Mutations in a nanobody designed against a SinR family protein

The target is a SinR family protein from a termite gut metagenome, possibly a single domain of it.

Target sequence: MLYQIIYELKNSQKDYFAFFQALKTLGETNQFMNNAWFIFSSSSEKDIYDSLKKHLDDGDHIFVSLIEKRNNLQGWLASSSVEWLNKHR

Starting nanobody, numbered sequentially along the chain: QVQLQESGGGLVQAGGSLRLSCAASGTIGGIYLMGWYRQAPGKERELVASILGEYYINYADSVKGRFTISRDNAKNTVYLQMNSLKPEDTAVYYCAVRYGSLSSPSDYKDYWGQGTQVTVSS

Predicted starting complex, target first:
């Protein structure tokens, strides 16, 4: 299943290593914007959220959504991210 | 297994610039953070700037707009360009690397440089 993940990381004294380590272990990934990733994973959106949220502070934000094949998408991304997305849809 | 070689510290007048370098040698794989921490006398060590893979760059609020972290992947070297230096930037600056497994979350090791003194006179 293909997901998009959007976050805001607000603690300037935190390096967020554990968050990004967890993110890279969830499946095949592509960072398409500074705060946005595609993830291809067999996990549910709740499991993805739970795995990531535990590494965040209360003031941080995260949003996880499923990209279904039937969803209409429109965007302007780096060609490598477009290629990655097309390969996993 | 990772060895760090720091350079570029010294004495500079307020408003001046310095560039710190940290070369890492050894086997690198998985996910890794490279960065700079500093410790002033009587204070705790604090994060200055870090670069995590190609995913995330973080700056302490006190240095944003003045300091720039960058990495040369071919040389496994991280740089800290320090502009508009202030007396409060005076500290020992440490290069650090955190190296983590992608197969065992929460499994990581930290490596620290010996530190380089930065002194900013008024």
């Amino acid at each position: 299943m293909l997901y998009q993940i959007i976050y805001e990381l607000k603690n300037s004294q935190k390096d967020y290593f554990a968050f990004f380590q967890a993110l890279k272990t969830l499946g095949e990934t592509n960072q398409f914007m500074n705060n946005a990733w595609f993830i291809f994973s067999s996990s549910s959106e709740k499991d993805i959220y739970d795995s990531l949220k535990k590494h965040l502070d209360d003031g941080d934000h995260i949003f996880v959504s499923l990209i279904e094949k039937r969803n209409n998408l429109q965007g302007w991304l780096a060609s490598s991210s477009v290629e990655w997305l097309n390969k996993h849809r | 297994q990772v060895q760090l070689q720091e350079s570029g510290g010294g004495l500079v007048q307020a408003g001046g610039s310095l560039r710190l370098s940290c070369a890492a040698s050894g086997t690198i794989g998985g996910i890794y953070l490279m960065g700079w921490y500093r410790q002033a006398p009587g204070k705790e060590r604090e994060l200055v700037a870090s670069i995590l893979g190609e995913y995330y760059i973080n700056y302490a609020d006190s240095v944003k707009g003045r300091f720039t972290i960058s990495r040369d992947n071919a040389k496994n070297t991280v740089y800290l360009q320090m502009n508009s230096l202030k007396p409060e930037d005076t500290a020992v600056y440490y290069c650090a690397v955190r190296y983590g497994s992608l197969s065992s979350p929460s499994d990581y090791k930290d490596y620290w440089g010996q530190g380089t003194q930065v002194t900013v006179s008024s």

All structures and binding outcomes here are computed predictions, with no affinity measurement behind them.

The first mutant is L52F + D107A. The nanobody's L52, in CDR2, rests against the target's F17 and F20, while D107, in CDR3, forms a backbone hydrogen bond with the target's Q21. The pair is predicted to weaken binding, and no reliable complex emerges. Phenylalanine may crowd the target's rings, but the loss of the aspartate could equally be responsible.

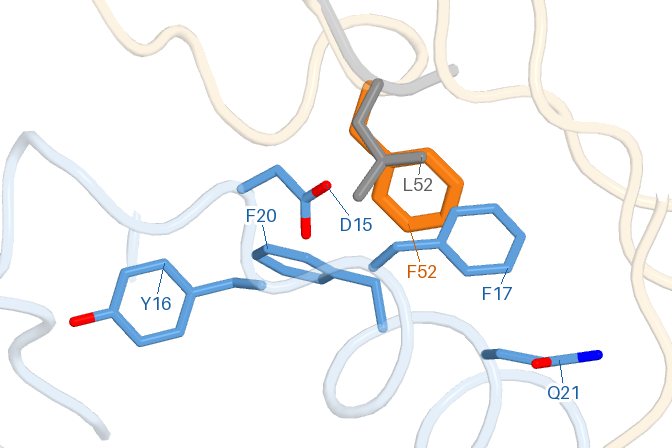
L52F near the target's F17 and F20, with the old side chain gray, the new one orange and target residues blue. Here and below, any dashes link polar atoms that lie close in one sampled model; only those that persist from model to model count as bonds in the text.

Y55F + Y99D alters a CDR2 tyrosine that lies against the target's F20, K24 and W37 and shares a backbone hydrogen bond with its Q31, along with a CDR3 tyrosine that grazes its F17. Predicted binding weakens sharply, leaving the pose uncertain. The missing hydroxyl at 55 may matter, as may the new charge at 99.

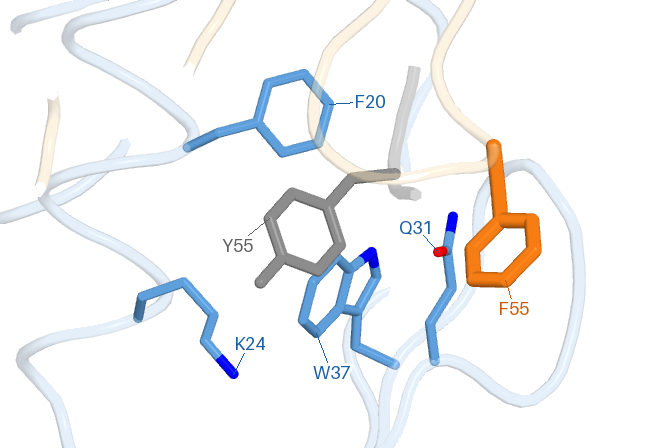
Y55F, overlaid on the earlier pose, with the target's F20, K24, Q31 and W37.

In Y56S + R98I + S104G, the CDR2 residue Y56 starts out nestled among the target's L9, Y16 and F20. In CDR3, R98 leans on the target's F17 and S104 brushes its Q21. The mutant is predicted to weaken binding greatly and has no dependable pose. Serine is probably too small to cover that hydrophobic patch, though its effect is not isolated.

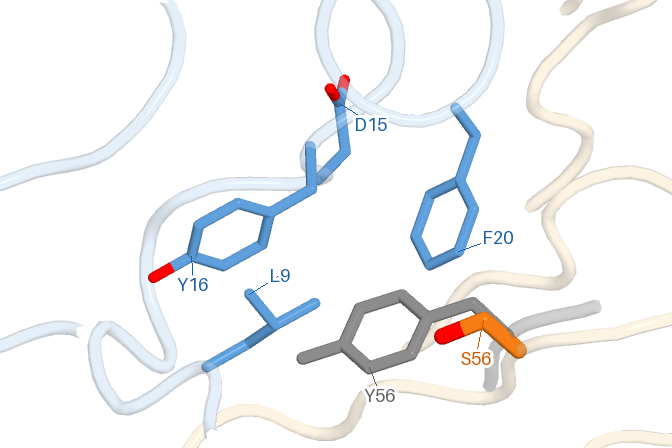
Y56S, overlaid on the earlier pose, with the target's L9, Y16 and F20.

Y55A, on its own, removes the ring that meets the target's F20, K24 and W37. The model predicts much weaker binding and cannot place the nanobody with confidence. Since backbone hydrogen bonding remains possible with alanine, the cost probably comes from the lost side chain.

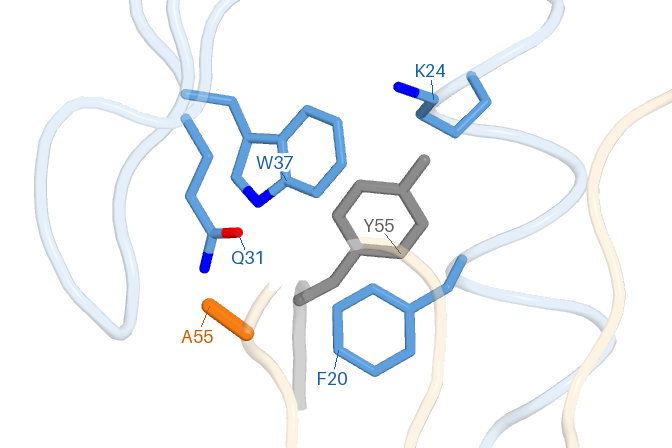
Y55A beside the target's F20, K24, Q31 and W37.

R98I, now taken alone, replaces the arginine lying against the target's F17. It is predicted to weaken binding severely, with no trustworthy pose. A hydrophobic side chain might seem suited to a phenylalanine neighbor, but isoleucine lacks arginine's reach and positive charge, and either may be needed here.

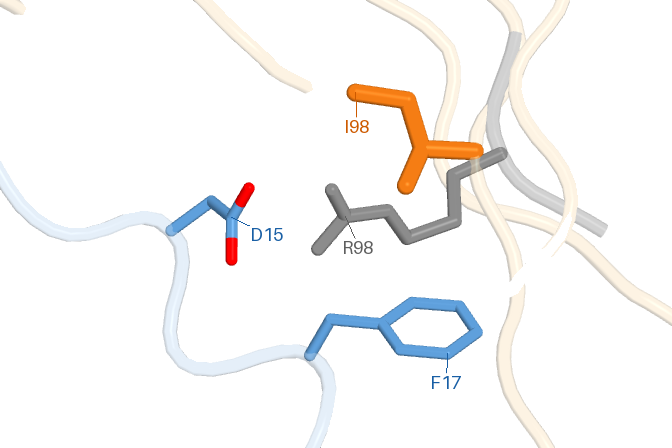
R98I, overlaid on the earlier pose, with the target's D15 and F17.

Y56Q + Y59F + R98G changes the residues on the target's L9, Y16 and F20 patch and on its F17, together with a CDR2 tyrosine that only skims its S12. Binding is predicted to weaken, and the pose is unresolved. A polar amide at 56 and the absence of a side chain at 98 are both plausible causes.

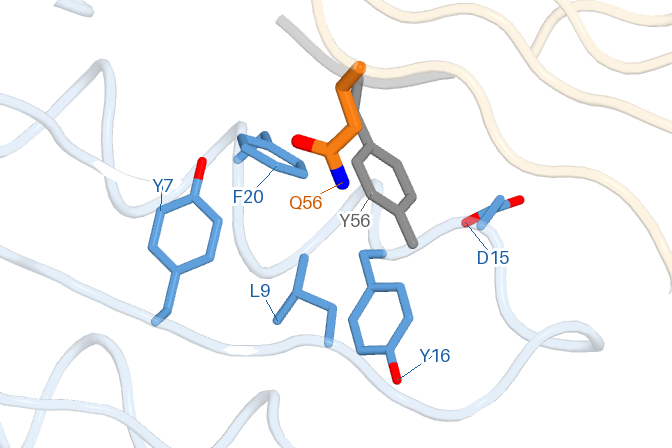
Y56Q, overlaid on the earlier pose, with the target's L9, Y16 and F20.

Y56V + Y108R exchanges the tyrosine on that same patch and a CDR3 tyrosine that touches the target's F17. Together they are predicted to weaken binding substantially, and no convincing complex forms. Valine is hydrophobic but may be too short to stand in for a ring, and the added arginine could also interfere.

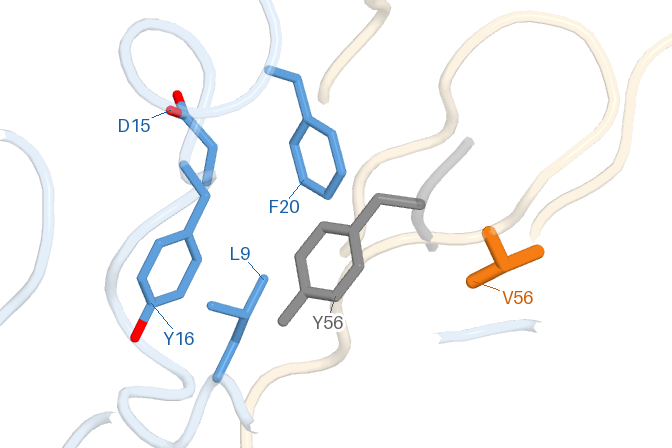
Y56V, overlaid on the earlier pose, with the target's L9, Y16 and F20.

L33F + S103A + P105A involves CDR1, where L33 contacts the target's D15 and F17, and CDR3, where S103 has no stable partner and P105 touches the target's T25. The combination is predicted to strengthen binding and becomes the working design. F33 keeps the leucine's partners, A103 grazes T25, and A105 shifts to the target's Q21. The framework's L47 gains packing and a backbone hydrogen bond with the target's Q13, and Y55 now packs against its Q31. A broader ring at 33 or a more pliable CDR3 could explain the gain.

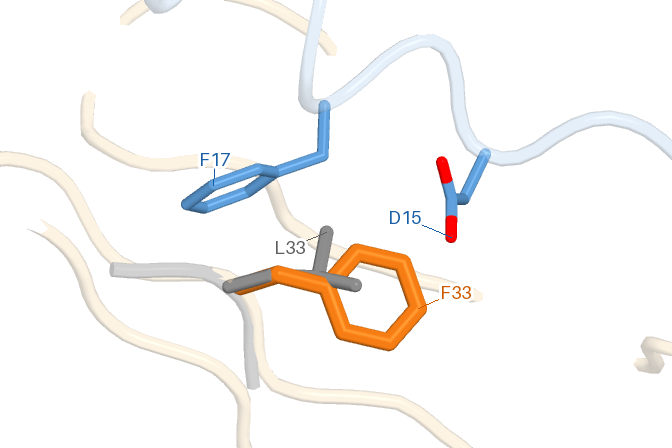
L33F beside the target's D15 and F17.

Y55W + R98Y swaps the tyrosine bordered by the target's F20, K24, Q31 and W37, and the arginine, which in the working design forms a salt bridge with the target's D15 besides touching its F17. Predicted binding is far weaker, with no settled pose. Tryptophan may be too bulky, and tyrosine cannot supply the salt bridge.

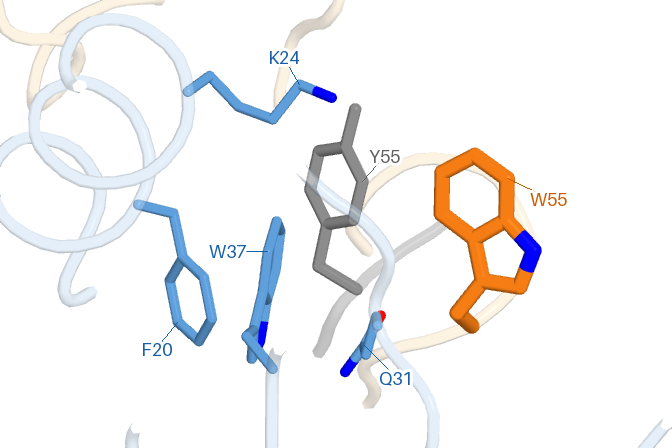
Y55W, overlaid on the earlier pose, with the target's F20, K24, Q31 and W37.

R98W puts a large aromatic in place of that same partner of the target's D15 and F17. This single mutation is predicted to weaken binding drastically, and the pose is again unreliable. Alongside R98I, it suggests that nonpolar surface, whether aliphatic or aromatic, cannot replace a flexible positive side chain.

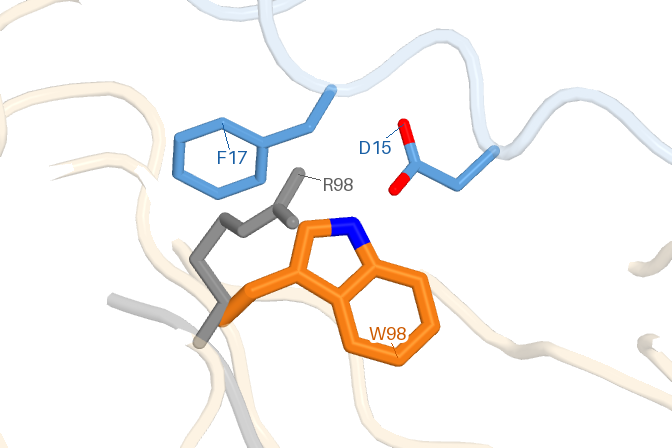
R98W, overlaid on the earlier pose, with the target's D15 and F17.

L102N concerns a CDR3 leucine that lies against the target's K24. The mutation is predicted to weaken binding. Asparagine loses that contact and only brushes the target's Q21, probably because a small polar group is a poor match for the hydrocarbon stem of the lysine.

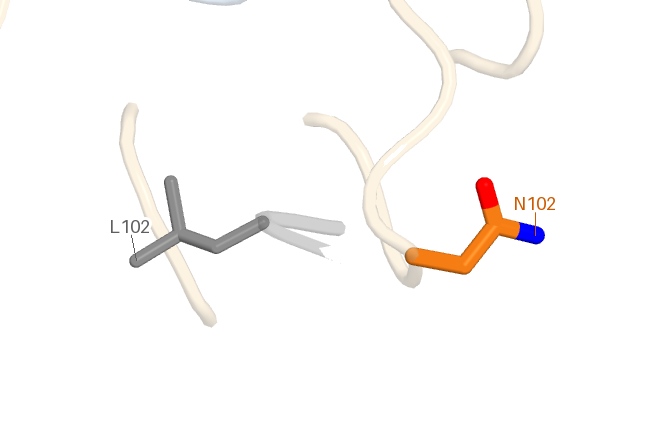
L102N, with the previous nanobody overlaid on the new pose and no target residue near enough to draw.

Y56M + Y99M substitutes methionine for the tyrosine on the target's L9, Y16 and F20 and for the one at the fringe of its F17. Binding is predicted to be much weaker, and the model finds no secure placement. Position 56 is the likelier source, hinting that a long, flexible hydrophobic chain does not substitute for a flat ring.

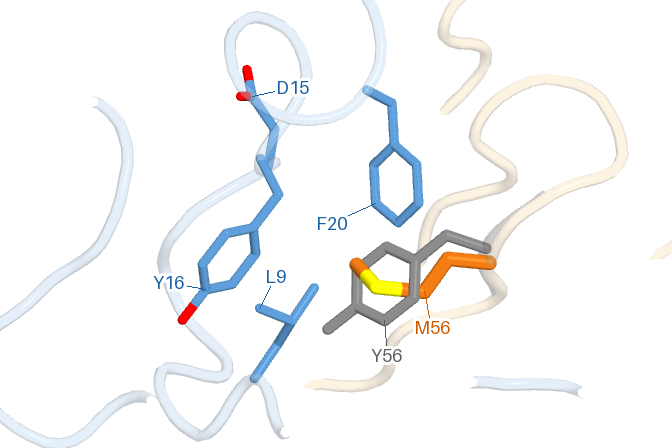
Y56M beside the target's L9, Y16 and F20.

I31L moves the branch point of a CDR1 side chain that sits on the target's helical residues F17, F20 and Q21. The mutation is predicted to strengthen binding and joins the working design. Leucine keeps the same partners, and the nanobody's Y55 gains a hydrogen bond to the target's K24. The new shape may let the two surfaces settle together more closely.

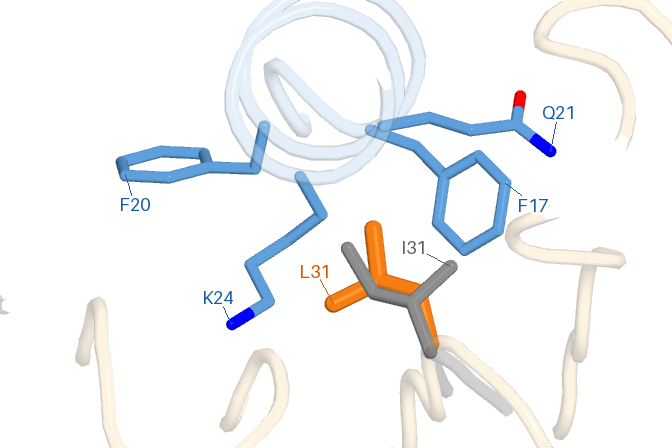
I31L with the target's F17, F20, Q21 and K24.

L52I + Y108S changes the leucine against the target's F17 and F20 and the tyrosine against its F17. The pair is predicted to strengthen binding, and both mutations are carried forward. I52 reaches the target's Y16 as well, whereas S108 has only a marginal contact with F17. Better packing at 52 is a plausible but unisolated cause, and the ring at 108 appears dispensable.

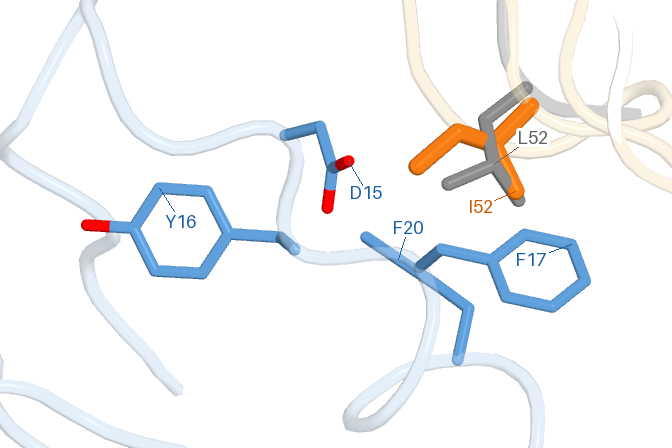
L52I with the target's Y16, F17 and F20.

In Y55L + Y99I + S104G, the outgoing Y55 packs against the target's F20, K24, Q31 and W37 and hydrogen bonds to K24 and Q31. Y99 skims the target's F17, and S104 now shares a backbone hydrogen bond with its Q21. The mutant is predicted to weaken binding. L55 retains most of the packing and the backbone bond but loses the K24 hydrogen bond and the packing on Q31. I99 stays peripheral, and G104 gives up Q21 to graze the target's T25. These losses seem to outweigh a bond gained between the nanobody's D61 and the target's S12.

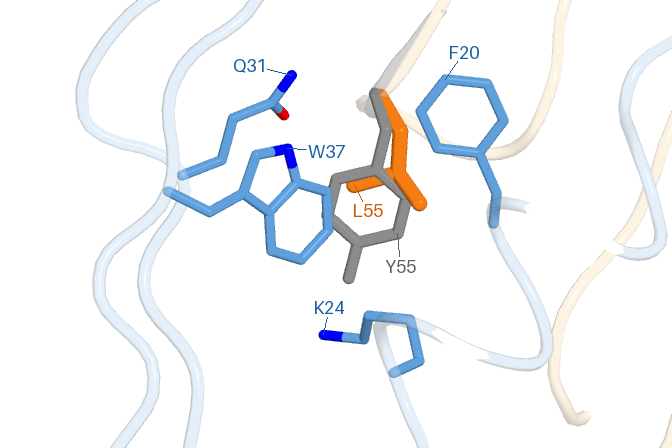
Y55L beside the target's F20, K24, Q31 and W37.

Y99D + L102E + A105P alters CDR3 residues that respectively brush the target's F17, lie on its K24 and touch its Q21. Predicted binding is essentially unchanged, so the working design stays as it is. P105 still meets Q21, but neither acid finds a lasting partner, and the nanobody's S101 loses its backbone hydrogen bond to Q21. The contacts do not explain why this costs so little. The tolerance of Y99D here points tentatively to Y55F as the problem in the earlier pair.

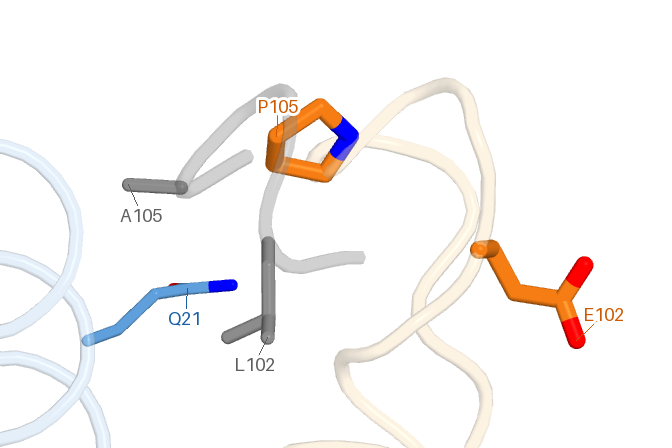
A105P and L102E near the target's Q21, with the previous nanobody overlaid on the new pose.

Y56K + Y99G replaces the ring on the target's L9, Y16 and F20 and the tyrosine at the edge of its F17. The mutant is predicted to weaken binding markedly and yields no credible pose. Placing a charge on a hydrophobic patch is the probable penalty, although glycine might also loosen CDR3.

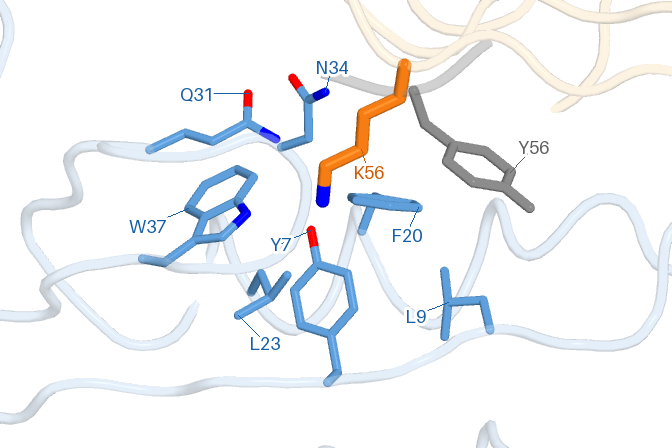
Y56K, overlaid on the earlier pose, with target residues including L9, F20 and W37.

G53D + Y59L changes a CDR2 glycine with no persistent target contact and the tyrosine that skims the target's S12. The pair is predicted to strengthen binding and enters the working design. D53 has no steady partner and L59 remains marginal. Elsewhere, hydrogen bonds appear from the nanobody's Y37 to the target's D15, from its N58 to the backbone of the target's K14, and, through a backbone group, between its D61 and the target's S12. The benefit is presumably indirect, perhaps a reseating of CDR2 and the adjoining framework.

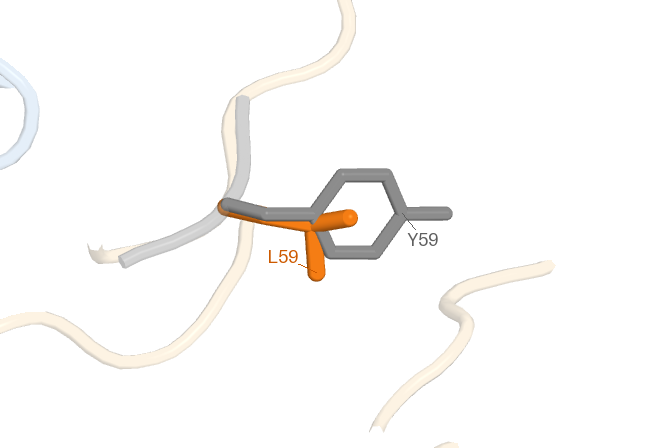
Y59L, with no target residue near enough to draw.

The best design overall is therefore I31L + L33F + L52I + G53D + Y59L + S103A + P105A + Y108S. It has a confidently modelled interface and is predicted to bind far more strongly than the starting nanobody.

Final sequence: QVQLQESGGGLVQAGGSLRLSCAASGTIGGLYFMGWYRQAPGKERELVASIIDEYYINLADSVKGRFTISRDNAKNTVYLQMNSLKPEDTAVYYCAVRYGSLASASDSKDYWGQGTQVTVSS

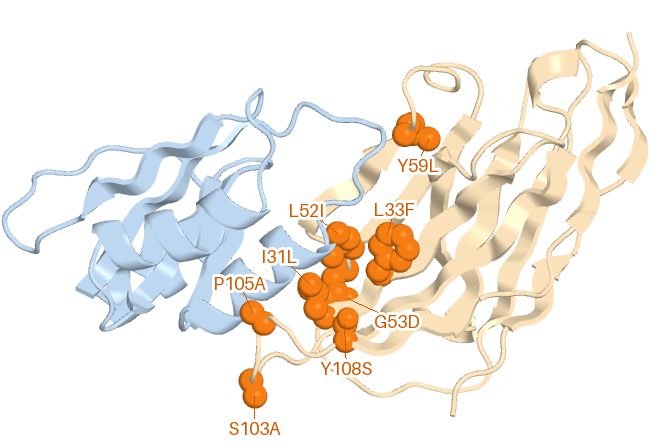
The final complex, with the target pale blue, the nanobody pale orange and the mutated side chains as orange spheres.

The predictions favor a nanobody that surrounds the target's F17 and F20 with closely fitting hydrophobic side chains: leucine at 31, phenylalanine at 33 and isoleucine at 52, of which only the leucine is credited in isolation. They favor tyrosine at 55, which combines packing on the target's F20 and W37 with a hydrogen bond to its K24, and tyrosine at 56 over its L9, Y16 and F20, although 56 is never mutated alone. Position 98 calls for arginine, which can both lie on the target's F17 and pair with its D15.

Around this core, the modelled interface uses hydrogen bonds from the nanobody's Y37, L47, N58 and D61 to the target's S12 to D15 loop, and backbone hydrogen bonds between CDR3 and the target's Q21. Leucine is preferred to asparagine at 102, while positions 59, 99 and 108 appear more forgiving. The predictions argue against shrinking or otherwise replacing the tyrosines at 55 and 56, and against trading the charge at 98 for hydrophobic bulk.